# Side-chain swaps in a nanobody against a methyltransferase DNA binding domain protein

The target is a methylated-DNA-[protein]-cysteine S-methyltransferase DNA binding domain-containing protein from Bacillales.

Target sequence: MTPFTERVIQLIQNIPEGKVATYGQIASLAGSPRAARQVVRILHSMSKKYQLPWHRVINAQGKIGLKDEQSYYEQLMRLEAEGIAFGQHDWIDLEIFQWKTDKDRC

Starting nanobody, numbered sequentially rather than by an antibody scheme: EVQLVESGGGLVQPGGSLRLSCAASGFTYSALNESWVRQAPGKGLEWIGRISSSGSTRYNPSLKSLVTISRDNSKNTLYLQMNSLRAEDTATYYCARVVRDPNGTVYWGQGTTVTVSS

Predicted starting complex, target first:
């Protein structure tokens, strides 16, 4: 397992309940700002093994990025159960709900 | 054995009303929330709404005037009341439950079919 993959796993495990992170945010915090698609691959391959809170990772538009409708609604329901509020078209206001880390404070 | 079983579907005339039930059994973890989702023939899934463990509801804005979600905790049963039904409300209706287990598991029922037709 690469050092990038290890950092991605640790970052995702640390996303607080009731907060979300974007794929690009995780990639940047893990040291490779352009590797958002690699974060998607890691979530797909590693979430079950490491019991990752994969539902807390969304796209930069504040939307669930999953294409499979059942997985889409499962993510929506899990986030809603954690207190995430959804606006029109299932939009999540990242100003309110995005995880604010020390590295993101500039 | 965990189960969610929907019932109460059937044929109803336009303008009519119908109440669907979702009976839950076999769960060892408490519910965080419970939802209704529907799928019209040849269409994708459409989220209807949910009720939280505290009884708070939230609805799809396009359906809010037509539906009410409630729960009877003594019967461990979730309800969907639908009013002023139209042909486009013809669908299979599913209940789903998010539980407080370590994995955040979502359970789905088998669905009950509602047909709105003259």
């Amino acid at each position: 397992m690469t050092p990038f993959t290890e950092r991605v796993i640790q970052l995702i495990q640390n996303i607080p309940e009731g907060k979300v992170a974007t794929y690009g945010q995780i990639a940047s915090l893990a040291g490779s700002p352009r590797a958002a698609r690699q974060v998607v691959r890691i979530l797909h391959s590693m979430s079950k093994k490491y019991q990752l809170p994969w539902h807390r990772v969304i796209n930069a538009q504040g939307k669930i990025g999953l294409k499979d409708e059942q997985s889409y609604y499962e993510q929506l329901m899990r986030l809603e159960a954690e207190g995430i509020a959804f606006g029109q078209h299932d939009w999540i206001d990242l100003e309110i709900f995005q995880w604010k880390t020390d590295k993101d404070r500039c | 054995e965990v189960q969610l079983v929907e019932s109460g579907g059937g044929l109803v005339q336009p303008g009519g009303s119908l109440r669907l039930s979702c009976a839950a059994s076999g769960f060892t973890y408490s519910a965080l929330n419970e939802s209704w989702v529907r799928q019209a023939p040849g269409k994708g899934l459409e989220w209807i709404g949910r009720i939280s463990s505290s009884g708070s509801t939230r609805y799809n804005p396009s359906l809010k005037s037509l539906v009410t979600i409630s729960r009877d905790n003594s019967k461990n049963t979730l309800y969907l009341q639908m009013n002023s039904l139209r042909a486009e409300d013809t669908a299979t209706y599913y209940c789903a439950r998010v539980v407080r287990d370590p994995n955040g598991t979502v359970y789905w029922g088998q669905g009950t079919t509602v047909t709105v037709s003259s």

Every structure and every effect on binding described here is predicted by computation, not measured.

## 1. R50H

The binder's R50, in CDR2, lies against target E80 and forms a salt bridge with it. With histidine in its place, predicted binding is weaker than for the starting design. The model cannot place this mutant reliably. Shorter and mostly uncharged, histidine is probably a poor partner for the glutamate.

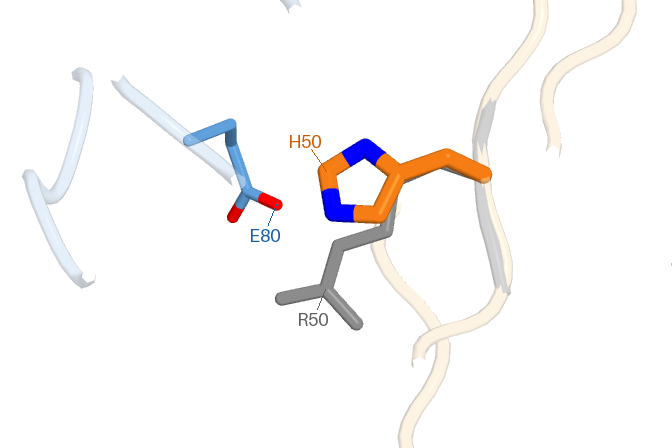
R50H laid onto the earlier pose near target E80, with the old side chain in gray, the new one in orange and the target in blue. Only one of the repeated predictions is pictured each time, with dashes for its possible hydrogen bonds; some don't hold up in repeat predictions, and the text doesn't count them.

## 2. N103T

In the binder's CDR3, N103 only grazes target Q51 and R78. The threonine mutant ranks about level with the starting design, which remains the running best. Its backbone hydrogen-bonds to R78, and binder N33 gains a hydrogen bond to target E80, but these additions bring no clear advantage.

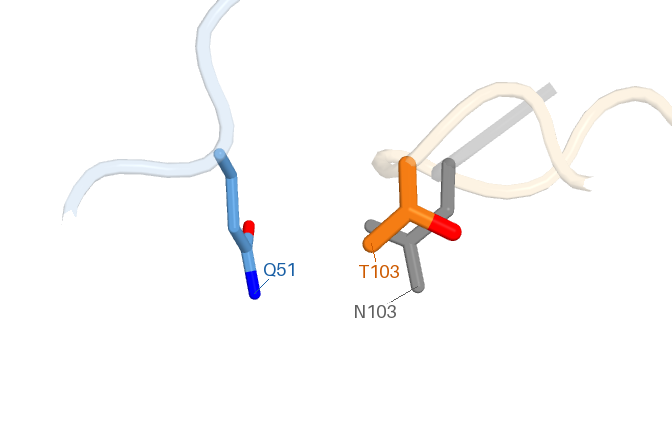
N103T beside target Q51.

## 3. G104Y

Binder G104, also in CDR3, has no side chain and makes only faint contact with target R78. Tyrosine brings a predicted gain, and this mutant becomes the running best.

Y104 rests against target E17, R78, A81 and E82, with a side-chain hydrogen bond to E17 and a backbone one to R78. Binder N33 also comes to touch A81. The likely benefit is that the ring covers helical surface that glycine leaves bare, while the hydroxyl reaches the loop bearing E17.

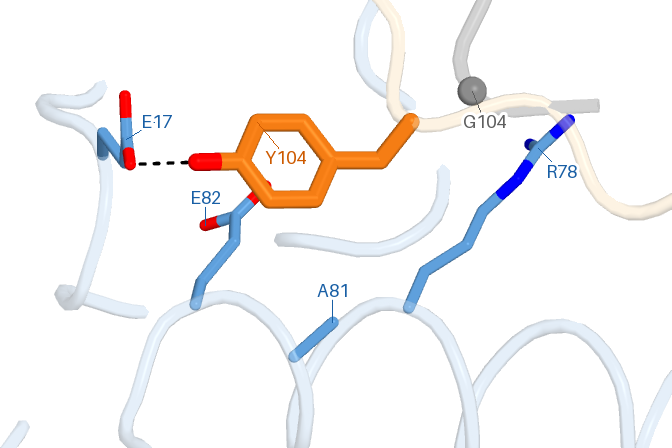
G104Y among target E17, R78, A81 and E82.

## 4. A96I

At the base of CDR3, the methyl group of binder A96 meets M77 on a target helix. On swapping it for isoleucine, the modelled interface deteriorates sharply. No dependable binding arrangement emerges, which suggests that there is too little room for a large, branched side chain.

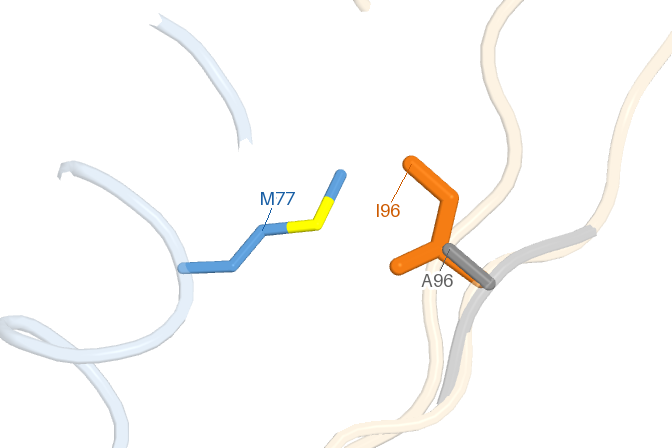
A96I laid onto the earlier pose, with target M77.

## 5. N33Y

In the running best, N33 of CDR1 touches target A81. The tyrosine mutant ranks lower. Its ring contacts both E80 and A81 of the target, while binder R50 loses its packing against E80. The rigid ring may intrude on that charged pair.

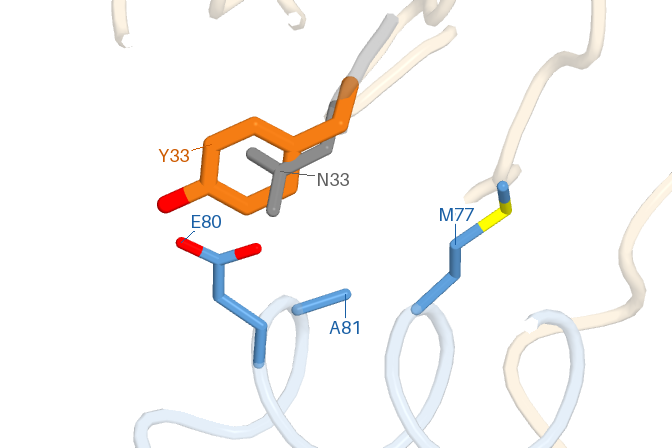
N33Y with target M77, E80 and A81.

## 6. V106S

Binder V106, in CDR3, nestles against target E74 and R78, one helical turn apart. Serine here makes the nanobody much less likely to bind, by the model, and its position on the target becomes uncertain. Valine presumably covers the hydrocarbon stems of these charged residues, which a small polar group does poorly.

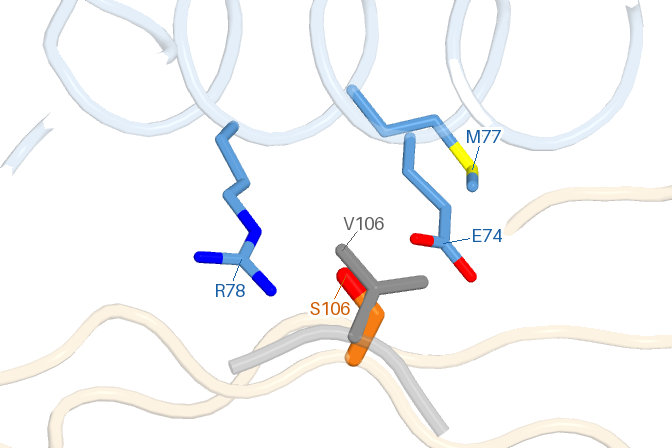
V106S with target E74, M77 and R78.

## 7. A96V

This swap puts valine in place of binder A96, next to target M77. The result is a predicted loss. V96 still touches M77, but binder V98 parts from target A81, and binder Y104 stops packing on target E17. As with isoleucine, extra bulk seems to keep CDR3 from settling.

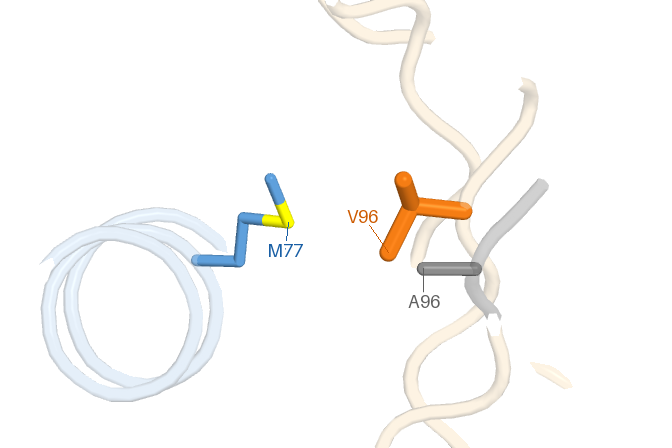
A96V beside target M77.

## 8. L32M

L32 in the binder's CDR1 leans on target A81. Methionine leaves predicted binding essentially unchanged and is not carried forward. M32 keeps the A81 contact while binder Y104 loses its own, and binder L45 gains a backbone hydrogen bond to target Y73. Either nonpolar side chain appears adequate here.

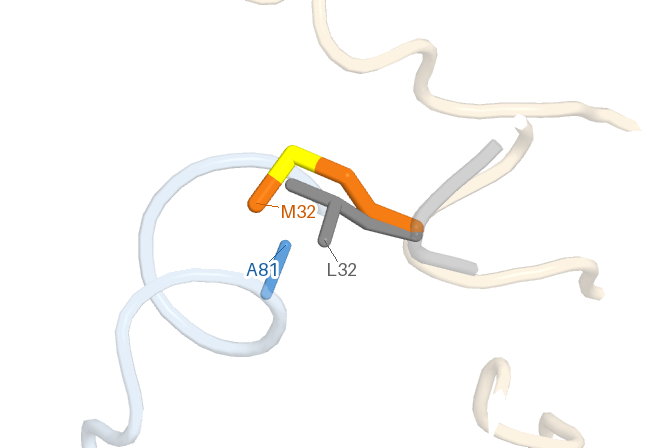
L32M beside target A81.

## 9. R58F

Like R50, the binder's CDR2 residue R58 forms a salt bridge with target E80. Replacing it with phenylalanine causes a large predicted loss. The model finds no convincing fit, plausibly because a neutral ring cannot replace the attraction between opposite charges.

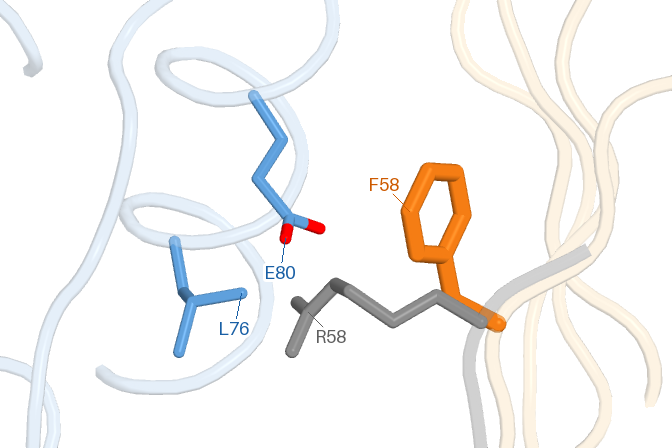
R58F with target L76 and E80.

## 10. R50E

Glutamate reverses the charge of binder R50, a salt-bridge partner of target E80. The modelled interface deteriorates. Two carboxylates now lie close together and probably repel each other. Farther away, binder Y104 loses its backbone hydrogen bond to target R78, and framework residue W108 of the binder no longer packs against target E74.

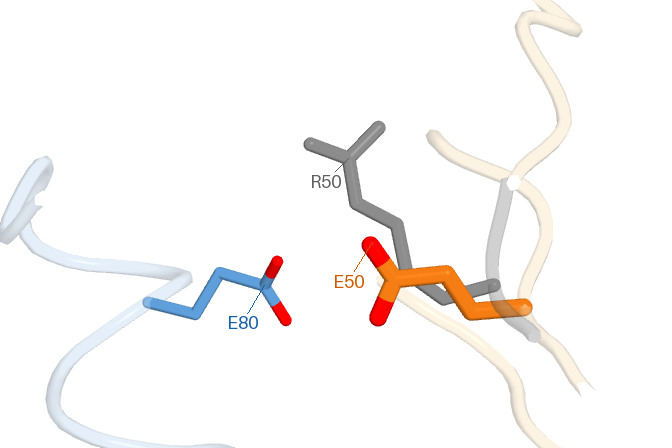
R50E beside target E80.

## 11. V106K

Lysine replaces binder V106, which sits against target E74 and R78. Predicted binding is far weaker, with no well-defined complex. Although lysine could in principle pair with E74, it would also bring positive charge near R78. Together with the serine mutant, this points to a need for a compact nonpolar group.

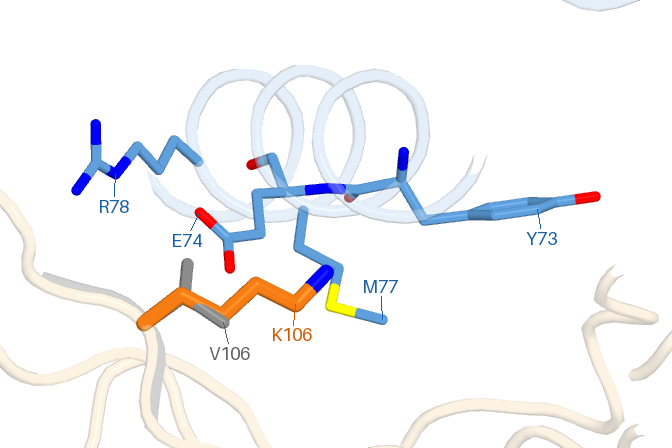
V106K laid onto the earlier pose, with target Y73, E74, M77 and R78.

## 12. V98L

V98 in the binder's CDR3 contacts target M77 and A81. Lengthening it to leucine gives a mutant that ranks below the running best. L98 touches M77 and R78 instead, and binder S35 reaches M77. Meanwhile, binder N33 leaves A81, and binder Y104 loses both its hydrogen bond and its packing with target E17. The larger side chain apparently fits at its neighbours' expense.

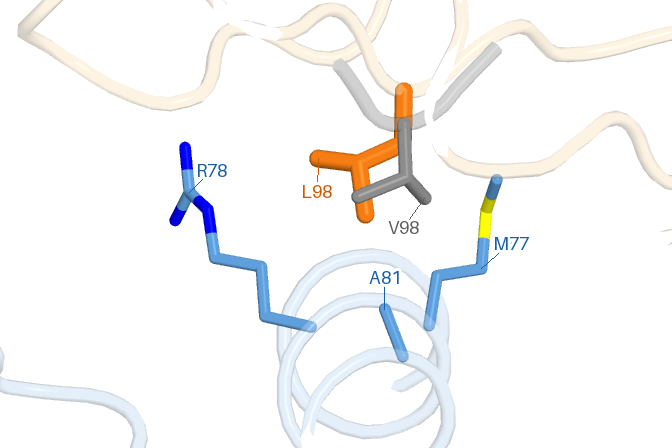
V98L with target M77, R78 and A81.

## 13. N33M

Binder N33, which touches target A81, becomes methionine. The modelled interface is about as good as before, so the running best stands. M33 lies against target E80 instead, and binder S35 picks up target M77. A flexible chain may be easier to accommodate here than tyrosine's ring.

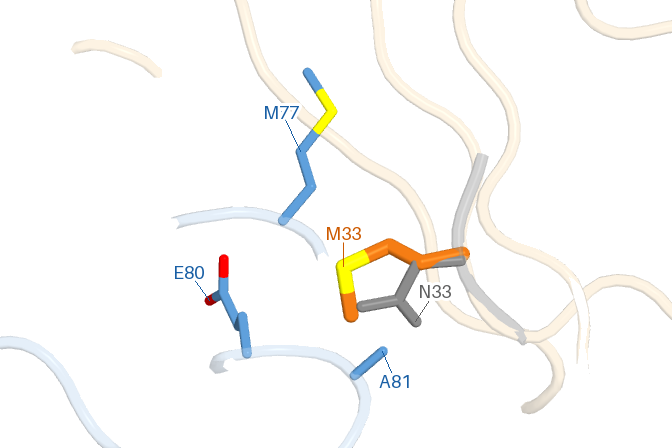
N33M with target M77, E80 and A81.

## 14. R58K

Lysine takes the place of binder R58, which pairs with target E80. Predicted binding is stronger, and R58K joins G104Y in the running best.

K58 preserves the salt bridge, and binder N103 gains a hydrogen bond to the backbone of target Q51. However, the binder loses R50's packing on E80, Y104's backbone hydrogen bond to target R78 and W108's hydrogen bond to target E74. The contrast with phenylalanine suggests that positive charge matters, but the contacts do not explain why lysine outranks arginine.

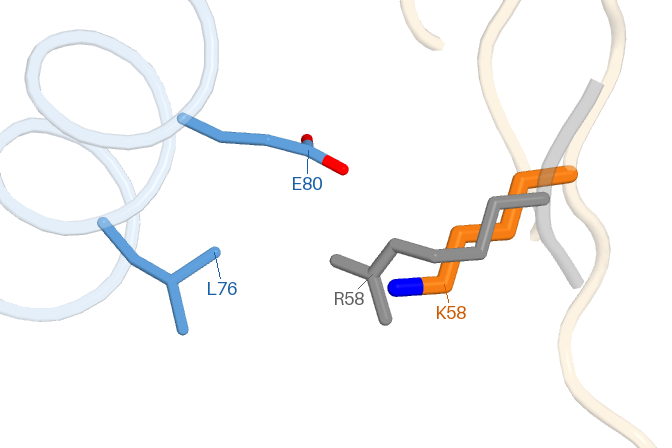
R58K with target L76 and E80.

## 15. R50D

Binder R50, still salt-bridged to target E80, is swapped for aspartate. This mutant ranks far lower. D50 puts negative charge beside E80, and the likely repulsion and lost salt bridge seem to outweigh the contacts regained by binder Y104 with target R78 and by binder W108 with target E74. Histidine, glutamate and aspartate all lack arginine's long, positively charged side chain.

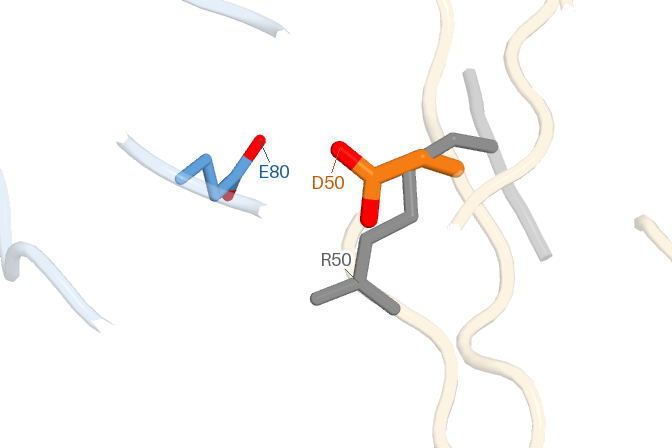
R50D beside target E80.

## 16. N103K

In the running best, binder N103 hydrogen-bonds to the backbone of target Q51, touches target P53 and bonds through its own backbone to target R78. Lysine produces a steep predicted loss.

Of those contacts, only the bond to R78 survives. Elsewhere, the contacts lost with R58K return, while binder L45 leaves target Q70. Losing hold of the Q51–P53 loop may be responsible, as may the added positive charge near R78.

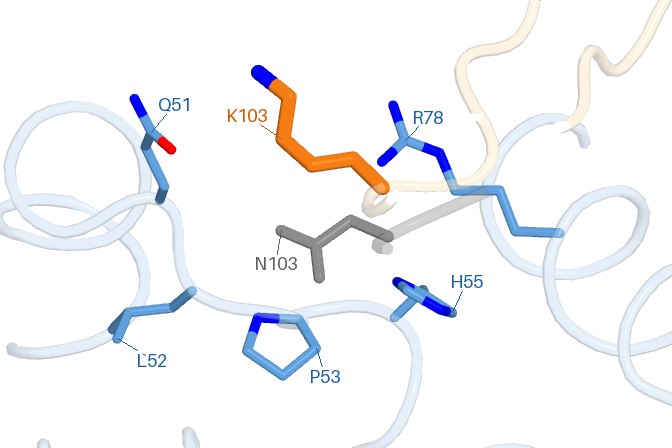
N103K with target Q51, L52, P53, H55 and R78.

## 17. N103L

Leucine replaces the same binder N103, in contact with target Q51, P53 and R78. The modelled interface improves, making this mutant the running best.

L103 gives up the hydrogen bond to Q51 but fits against both Q51 and P53, keeping its backbone bond to R78. This loop appears to reward an uncharged side chain long enough to cover it. Threonine, tried in an earlier background, may be too short, whereas lysine carries a charge.

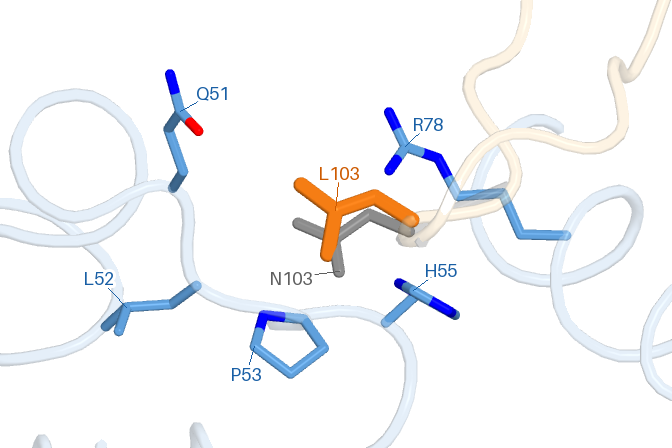
N103L with target Q51, L52, P53, H55 and R78.

## The final design and what the target wants

The best design overall is G104Y/R58K/N103L, which ranks far higher than the start and has a confidently predicted interface.

Final sequence: EVQLVESGGGLVQPGGSLRLSCAASGFTYSALNESWVRQAPGKGLEWIGRISSSGSTKYNPSLKSLVTISRDNSKNTLYLQMNSLRAEDTATYYCARVVRDPLYTVYWGQGTTVTVSS

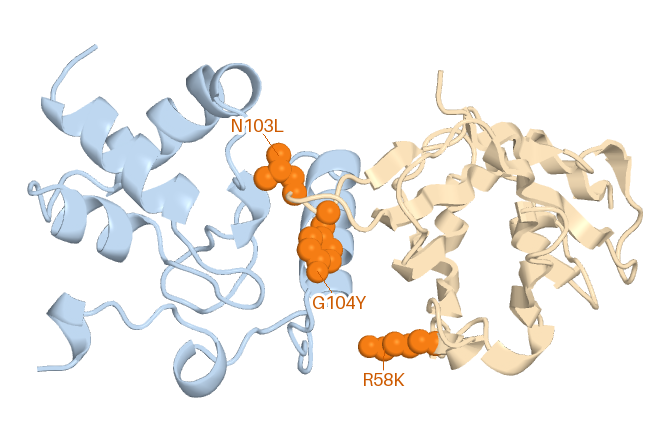
The whole final complex, with the target in pale blue, the binder in pale orange and the side chains that differ from the start as orange spheres.

The predictions favor a binder that covers the target's helical surface from E69 to E82. The binder's framework residues L45, W47 and W108 lie along target E69, Q70, Y73 and M77, although no swap tests them. Around target M77, R78 and A81, compact nonpolar side chains fare best: alanine at binder position 96 and valine at 98 and 106.

Target E80 is best met by positive charges, arginine at binder position 50 and lysine at 58. In CDR3, leucine at 103 and tyrosine at 104 extend the modelled interface to the target loops carrying Q51, P53 and E17. CDR1 is more permissive, accepting methionine at 32 or 33.

The predictions argue against neutral or acidic replacements at binder positions 50 and 58, extra bulk at 96 or 98, tyrosine at 33, a polar or charged group at 106, and lysine at 103.